The binder covers a patch on a CDI immunity protein domain-containing protein from Photorhabdus, where several strands, their neighbouring loops and a short stretch of helix meet. The surface is acidic, with aromatic side chains set among the carboxylates. Every structure here, and every effect on binding, comes from calculation rather than experiment.

The target sequence is: MNKEQISWLMTTKDYLYQDHGRDLYDVIYATLSEDKMSYKLFLKMASEGHGFSPSEGFSYALDQDWDIPEEFNEVTFFLGEYESLSISPNHFVQLMQYITDAYIQAYPNDKASVELYMEQLRERYP

The starting minibinder, 65 residues long, is: SLEKKIEEKIKELKVARKTLKSPKMRVQYKKRINFLDGQLVNGNSDPSWIYQLLLRYKKVILAEQ

Structure prediction before any mutation:
């Protein structure tokens, strides 16, 4: 995906970097810039509790990634052999809403789909 | 070969993961193993579990068209 197709995401960087969303931004940026999947699919996977790994040793985890999903209590980002910073599931949902709002402005035809996925995500992590 | 090196790394990670007690560390190793499995299946394009999820989503999307 070229830089113009992801320029909408780049508008979110400063906010995310200042609000404990640096690792989330970096995971999404790597995913989209390397054409691993679309933002819509990334969000759908998150709404179903699945994280992603755009490269070896660089990933994040949601509840369905855990051996025991019921023990999930934080969204954790992994860099190499040690964890980076974790954020609460509620804060993760807030950051994803911010990113999704930027996505909708760039791709208004996808609004209904991504709003549905955001509602599902909010229901998963209230 | 590269495939052999990847397979040996997967085996190493699986052995190490069996003794991990931290749930987060077990998840971290699971995601590394799944990523490397994906490289074997896709010839280094996508992780194995992501590839399987993408196939499921692609199948669902095609069925909804």
């Amino acid at each position: 995906m070229n830089k113009e197709q992801i320029s909408w995401l780049m508008t979110t960087k400063d906010y995310l970097y200042q609000d404990h969303g640096r690792d989330l931004y970096d995971v999404i940026y790597a995913t989209l810039s390397e054409d691993k999947m679309s933002y819509k699919l990334f969000l759908k996977m998150a709404s179903e509790g699945h994280g992603f790994s755009p490269s070896e040793g660089f990933s994040y985890a949601l509840d369905q990634d855990w051996d025991i999903p019921e023990e999930f209590n934080e969204v954790t980002f992994f860099l190499g052999e040690y964890e980076s910073l974790s954020i609460s599931p509620n804060h993760f949902v807030q950051l994803m809403q911010y990113i999704t709002d930027a996505y909708i402005q760039a791709y208004p035809n996808d609004k209904a789909s991504v709003e549905l996925y955001m509602e599902q995500l909010r229901e998963r992590y209230p | 070969s590269l495939e052999k090196k990847i397979e040996e790394k997967i085996k190493e990670l699986k052995v190490a993961r069996k003794t991990l007690k931290s749930p987060k560390m077990r998840v971290q190793y699971k995601k590394r193993i799944n990523f490397l499995d994906g490289q074997l299946v896709n010839g280094n394009s996508d992780p194995s579990w992501i590839y399987q999820l993408l196939l499921r989503y692609k199948k669902v999307i095609l069925a909804e068209q």

Most of the starting contacts come from the binder's helix 2, with one arginine reaching in from helix 1 and part of helix 3 lying near the target's Met45 and Phe52. Each design makes one swap in the baseline, meaning the best design so far.

The first swap is K30E, in helix 2, where the lysine hydrogen-bonds to the backbone of the target's Asp65. If it is made, binding is predicted to be far poorer. The complex cannot be modelled with confidence, but the chemistry suggests a reason: glutamate cannot donate that hydrogen bond, and it brings negative charge close to the target's Asp65 and Asp67.

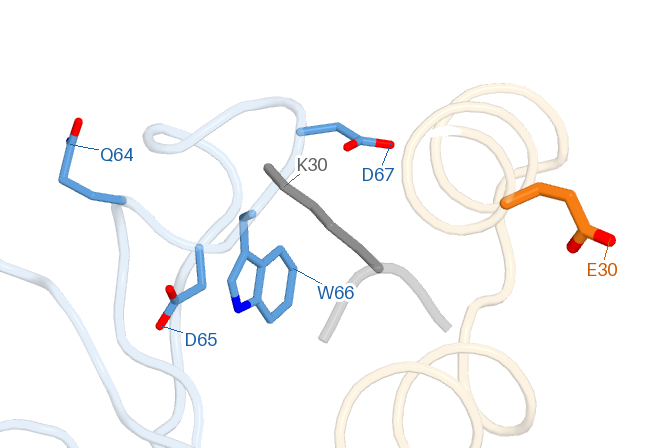
K30E laid onto the earlier design's pose, with the old side chain gray, the new one orange, and target residues Gln64, Asp65, Trp66 and Asp67 blue. These views use one predicted model apiece and draw its polar contacts as dashes; the text counts only contacts that most of the models share.

L53I changes a helix 3 leucine that only grazes the target's Met45. With this swap, the computed verdict for binding is essentially no change, and the baseline stays. The isoleucine rests against the target's Leu41, while the binder's Trp49 leaves Met45, so one hydrophobic arrangement seems about as good as the other.

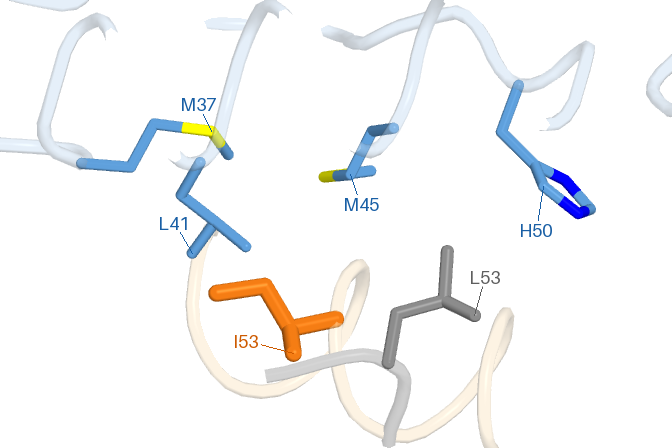
L53I with target residues Met37, Leu41, Met45 and His50.

R26Y replaces a helix 2 arginine that forms a salt bridge with the target's Asp67. The binder bearing it is expected to engage the target less tightly than the baseline does. No reliable pose emerges, so the cost could lie in the lost charge or in accommodating a rigid ring.

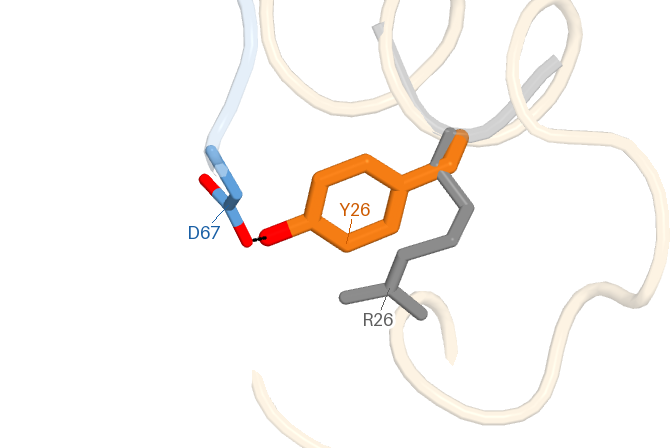
R26Y with the target's Asp67.

Near the start of helix 2, the binder's Lys24 lies against the target's Trp66, Glu74 and Thr76, pairing its charge with Glu74. K24M is predicted to be roughly binding-neutral and is not kept. The pose shifts, and methionine settles on the target's Thr76 and Phe78. That nonpolar contact may make up for the missing salt bridge.

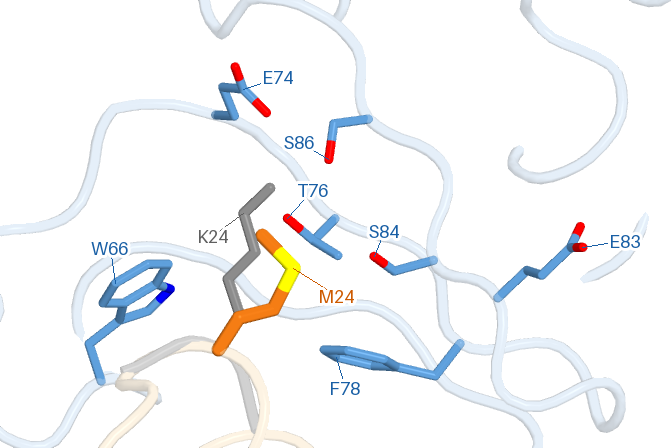
K24M with target residues including Trp66, Glu74, Thr76 and Phe78.

K24L puts a branched side chain in place of the same lysine, the partner of the target's Glu74. Introduced into this binder, it is modelled as a neutral change for binding, and lysine stays. The pose again shifts, with leucine touching the target's Trp66 and Thr76. The salt bridge appears dispensable when a hydrophobic side chain fills the space.

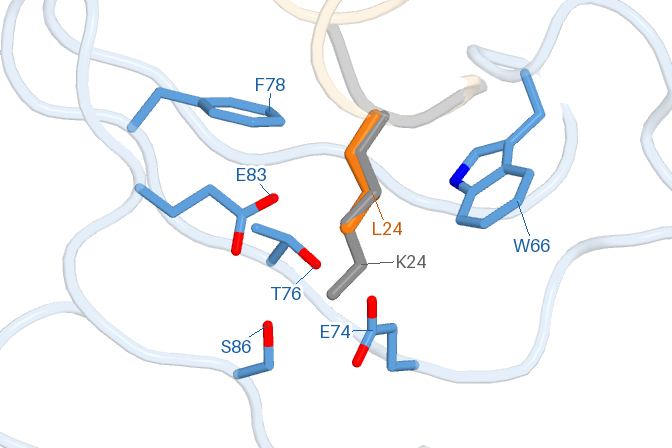
K24L with target residues including Trp66, Glu74 and Thr76.

Further along helix 2, F35E replaces a ring that rests on the target's Ser55 and Glu56. The calculations indicate that it disfavors complex formation. They give no trustworthy pose, but a carboxylate here would probably both give up the ring's packing and be repelled by Glu56.

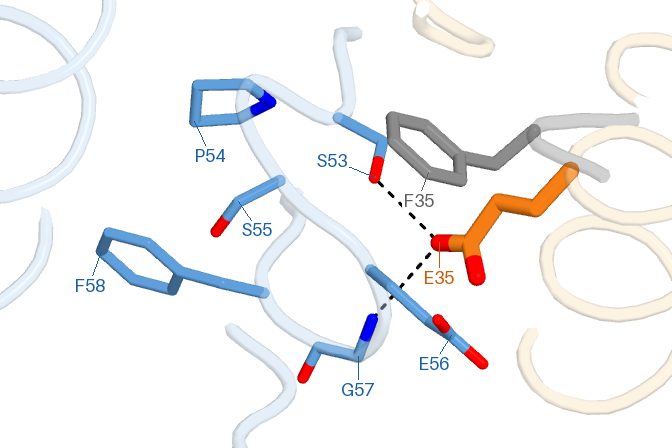
F35E with the target segment from Ser53 to Phe58.

Y57F takes the hydroxyl off a helix 3 tyrosine that leans on the target's Lys44. If this swap is made, binding is predicted to be better, and the design becomes the baseline. The pose shifts, the binder's Trp49 comes off the target's Met45, and the phenylalanine makes no consistent contact with the target. The contacts do not explain the gain.

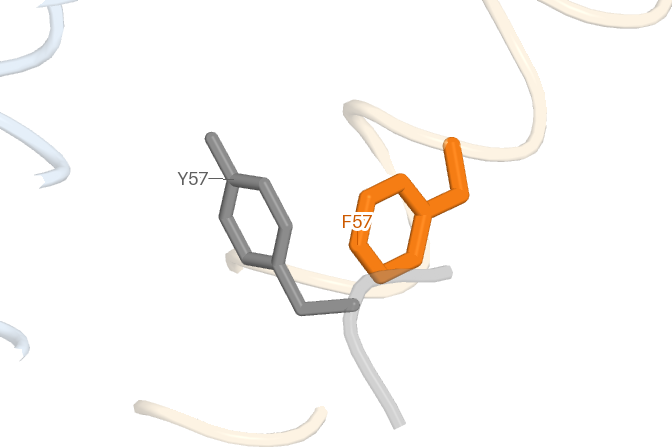
Y57F with the old binder laid onto the new pose and no target residue near enough to draw.

With Phe57 carried forward, R56Y changes its neighbour in helix 3, an arginine that sits against the target's His50. The computed verdict for binding is impairment. Yet the tyrosine hydrogen-bonds to the target's Lys44 and Glu48 and lies against Met45, Glu48 and His50. These added contacts do not account for the result; losing a positive charge near an acidic surface may outweigh them.

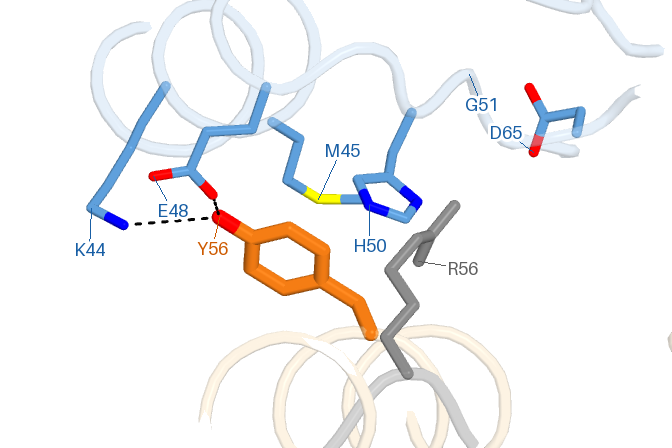
R56Y with target residues including Lys44, Met45, Glu48 and His50.

R32L replaces the helix 2 arginine that, in this baseline, is salt-bridged to the target's Glu56. The resulting binder is predicted to hold the target far less tightly than the baseline does, and it cannot be placed with confidence. Leucine is shorter and offers neither charge nor hydrogen bonds, which probably suits this polar loop poorly.

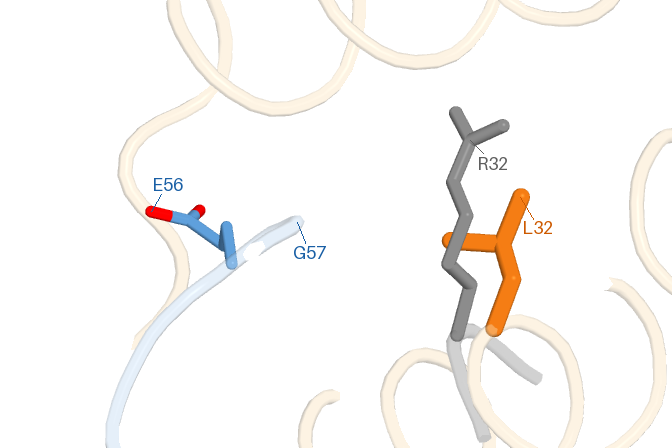
R32L with the target's Glu56 and Gly57.

L53I now comes up in the Phe57 background, where the leucine is packed against the target's Met45. The swap is again about binding-neutral in the calculation and is not kept. Isoleucine preserves that contact. Elsewhere the binder's Asp46 pairs with the target's Lys36 but also approaches its Glu34, effects that may cancel.

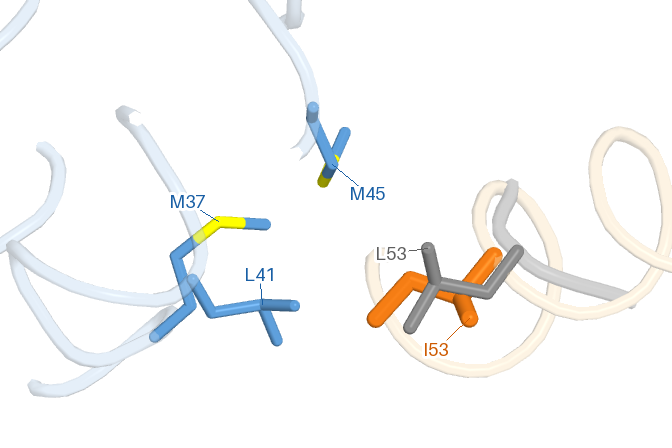
L53I with target residues Met37, Leu41 and Met45.

K24E reverses the charge of the lysine that still lies on the target's Trp66 and Thr76, pairs with Glu74, and now also hydrogen-bonds to Ser86. In this binder it is a predicted setback for binding. The pose shifts, and glutamate only brushes the target's Trp66, Thr76, Phe78 and Ser84. Unlike methionine and leucine, it seems to offer little packing in exchange for the salt bridge, and Glu74 may repel it.

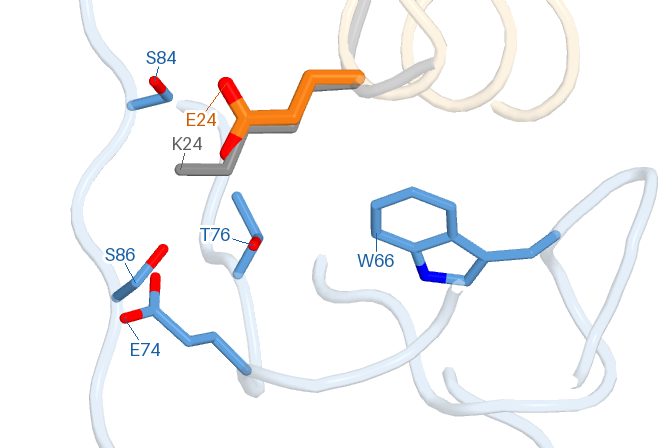
K24E with target residues Trp66, Glu74, Thr76, Ser84 and Ser86.

R17Q alters the arginine that reaches from helix 1 to pair with the target's Asp67. By calculation, it disfavors formation of the complex. Glutamine finds no lasting contact with the target, presumably because it lacks both the reach and the charge for that bridge.

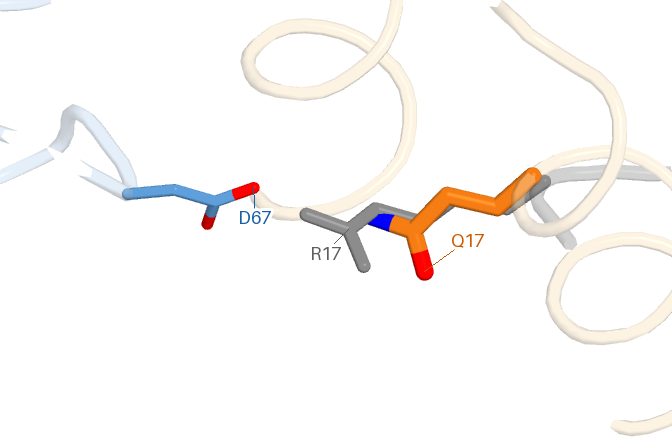
R17Q with the target's Asp67.

P23N replaces the proline at the start of helix 2, which sits against the target's Trp66. If it is made, binding is expected to be poorer. Asparagine still touches Trp66 and even adds a hydrogen bond to the target's Glu71. Proline's nonpolar ring may simply be the better partner for an indole, and its rigidity may help set the start of the helix.

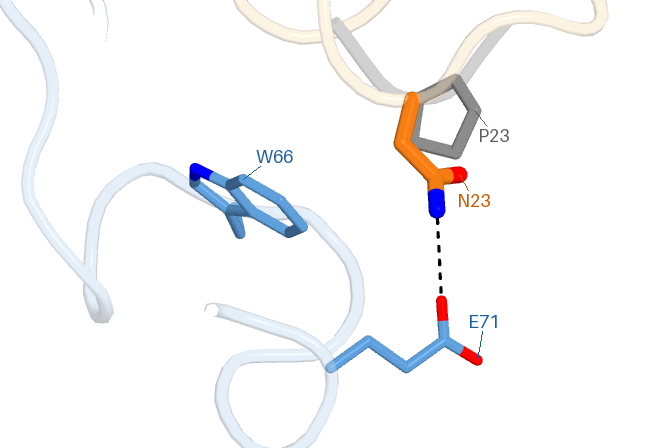
P23N with the target's Trp66 and Glu71.

W49E changes a helix 3 tryptophan that, in this baseline, lies against the target's Lys36, Met37, Leu41 and Phe52 and hydrogen-bonds to the Lys36 backbone. The computed verdict for binding is a large improvement, and the baseline now carries both Y57F and W49E. The glutamate has no persistent contact with the target. The binder's Arg32 gains contact with the target's Gly57, while its Arg26 loses the bridge to Asp67. These small changes do not explain so large a gain; possibly the tryptophan was holding helix 3 in a position that suited the rest of the interface less well.

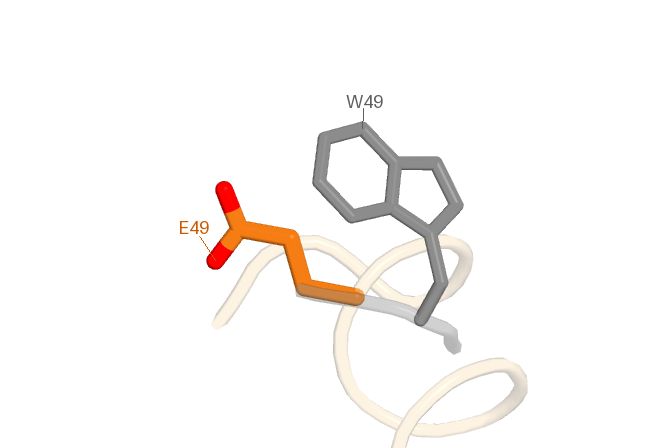
W49E with the old binder laid onto the new pose and no target residue close enough to show.

R32K keeps the charge of an arginine that now bridges the target's Glu56 and Glu81 and touches Gly57. The binder bearing it is modelled to engage the target less tightly than the baseline does. Lysine pairs with Glu56 alone, and the binder's Pro23 comes away from the target's Trp66. The broad guanidinium group seems able to span the two carboxylates where a single amine does not.

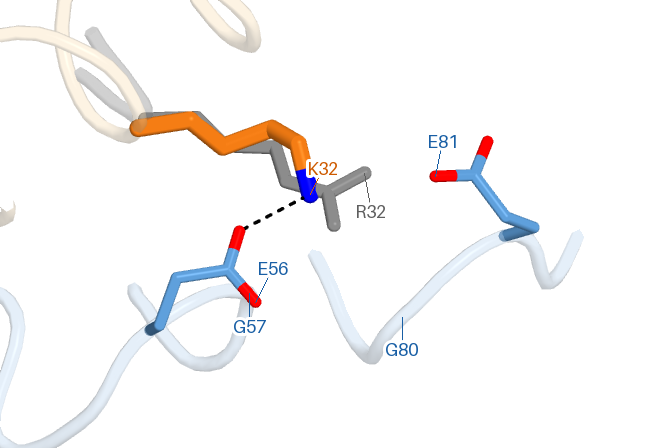
R32K with target residues Glu56, Gly57, Gly80 and Glu81.

F35A cuts the ring lying over the target's Ser55 and Glu56 back to a methyl group. It is a predicted loss for binding. Alanine still reaches Glu56 but no longer Ser55. Taken with F35E, this suggests that the ring's coverage of the loop matters in itself, apart from any question of charge.

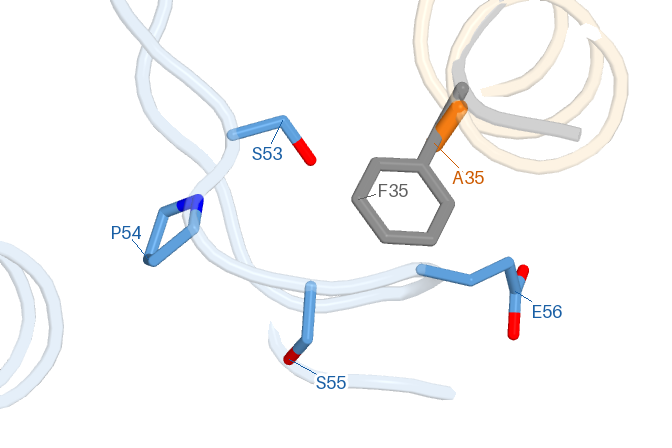
F35A with target residues Ser53, Pro54, Ser55 and Glu56.

R32E puts an acid in place of the arginine between the target's Glu56 and Glu81. Introduced here, it is a computed setback for binding. Glutamate hydrogen-bonds to the backbone of the target's Gly57 but sits near the like charge of Glu56, and the binder's Tyr29 and Leu36 lose their respective contacts with Glu81 and Glu56. Leucine suffers the larger drop, though from a different baseline, so repulsion is unlikely to be the whole story. All three replacements lack arginine's combination of reach, charge and hydrogen bonding.

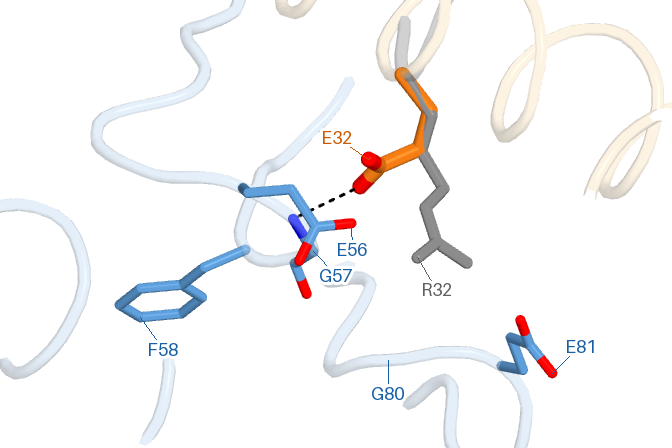
R32E with target residues including Glu56, Gly57 and Glu81.

F57D replaces the helix 3 phenylalanine, which in this baseline just skims the target's Glu56. The calculations indicate that it strongly disfavors complex formation. Aspartate places its charge near Glu56, and the binder's Tyr29 and Arg32 both lose the target's Glu81, although its Arg26 regains Asp67. Repulsion probably unsettles the neighbouring polar network, so even a position with little direct contact can be sensitive to charge.

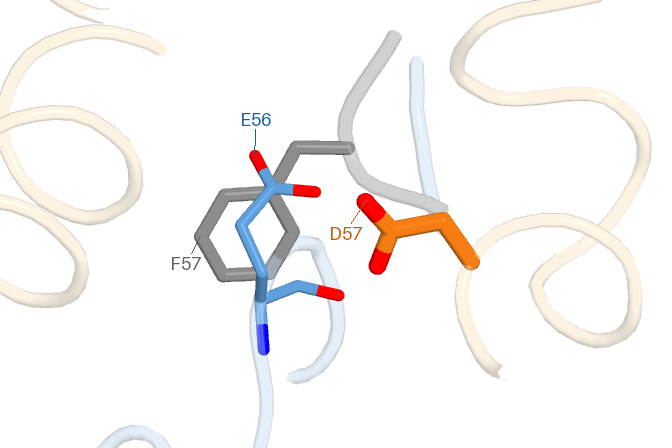
F57D with the target's Glu56, the old binder laid onto the new pose.

The best design overall carries Y57F and W49E, and is predicted to bind far better than the start, with a confidently modelled interface.

Its sequence is: SLEKKIEEKIKELKVARKTLKSPKMRVQYKKRINFLDGQLVNGNSDPSEIYQLLLRFKKVILAEQ

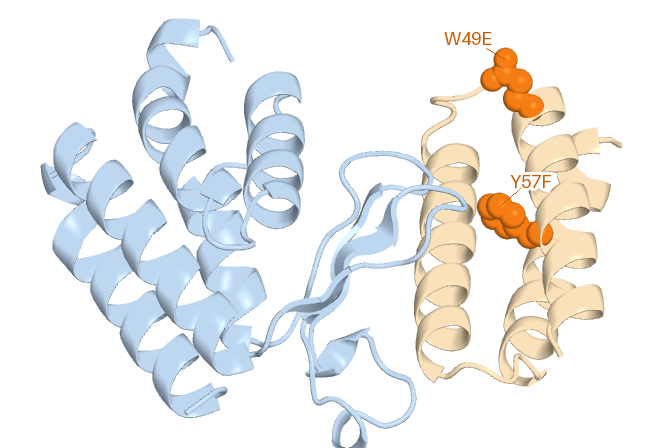
The whole final complex, with the target pale blue, the binder pale orange, and the side chains changed by W49E and Y57F as orange spheres.

The predictions favor a binder that lays a basic helix across this acidic surface. On the binder, they want arginine at 32 to span the target's Glu56 and Glu81, arginine at 17 to reach Asp67, and lysine at 30 for Asp67 and the Asp65 backbone. Arginine also does better than tyrosine at binder positions 26 and 56, though neither is a steady contact in the final model. For packing, they favor the binder's Pro23 against the target's Trp66 and its Phe35 over Ser55 and Glu56, while position 24 accepts lysine, methionine or leucine. The binder's Val27, Gln28, Tyr29, Lys31 and Leu36 also line the interface, but their preferences are untested.

On helix 3, the predictions prefer glutamate to tryptophan at 49 and phenylalanine to tyrosine at 57, for reasons the contacts leave open, and leucine and isoleucine at 53 are comparable where tried. They argue against shrinking the binder's Phe35, against replacing its Arg32 even with lysine, and against acids at binder positions 24, 30, 32, 35 and 57, all of which lie near the target's own carboxylates.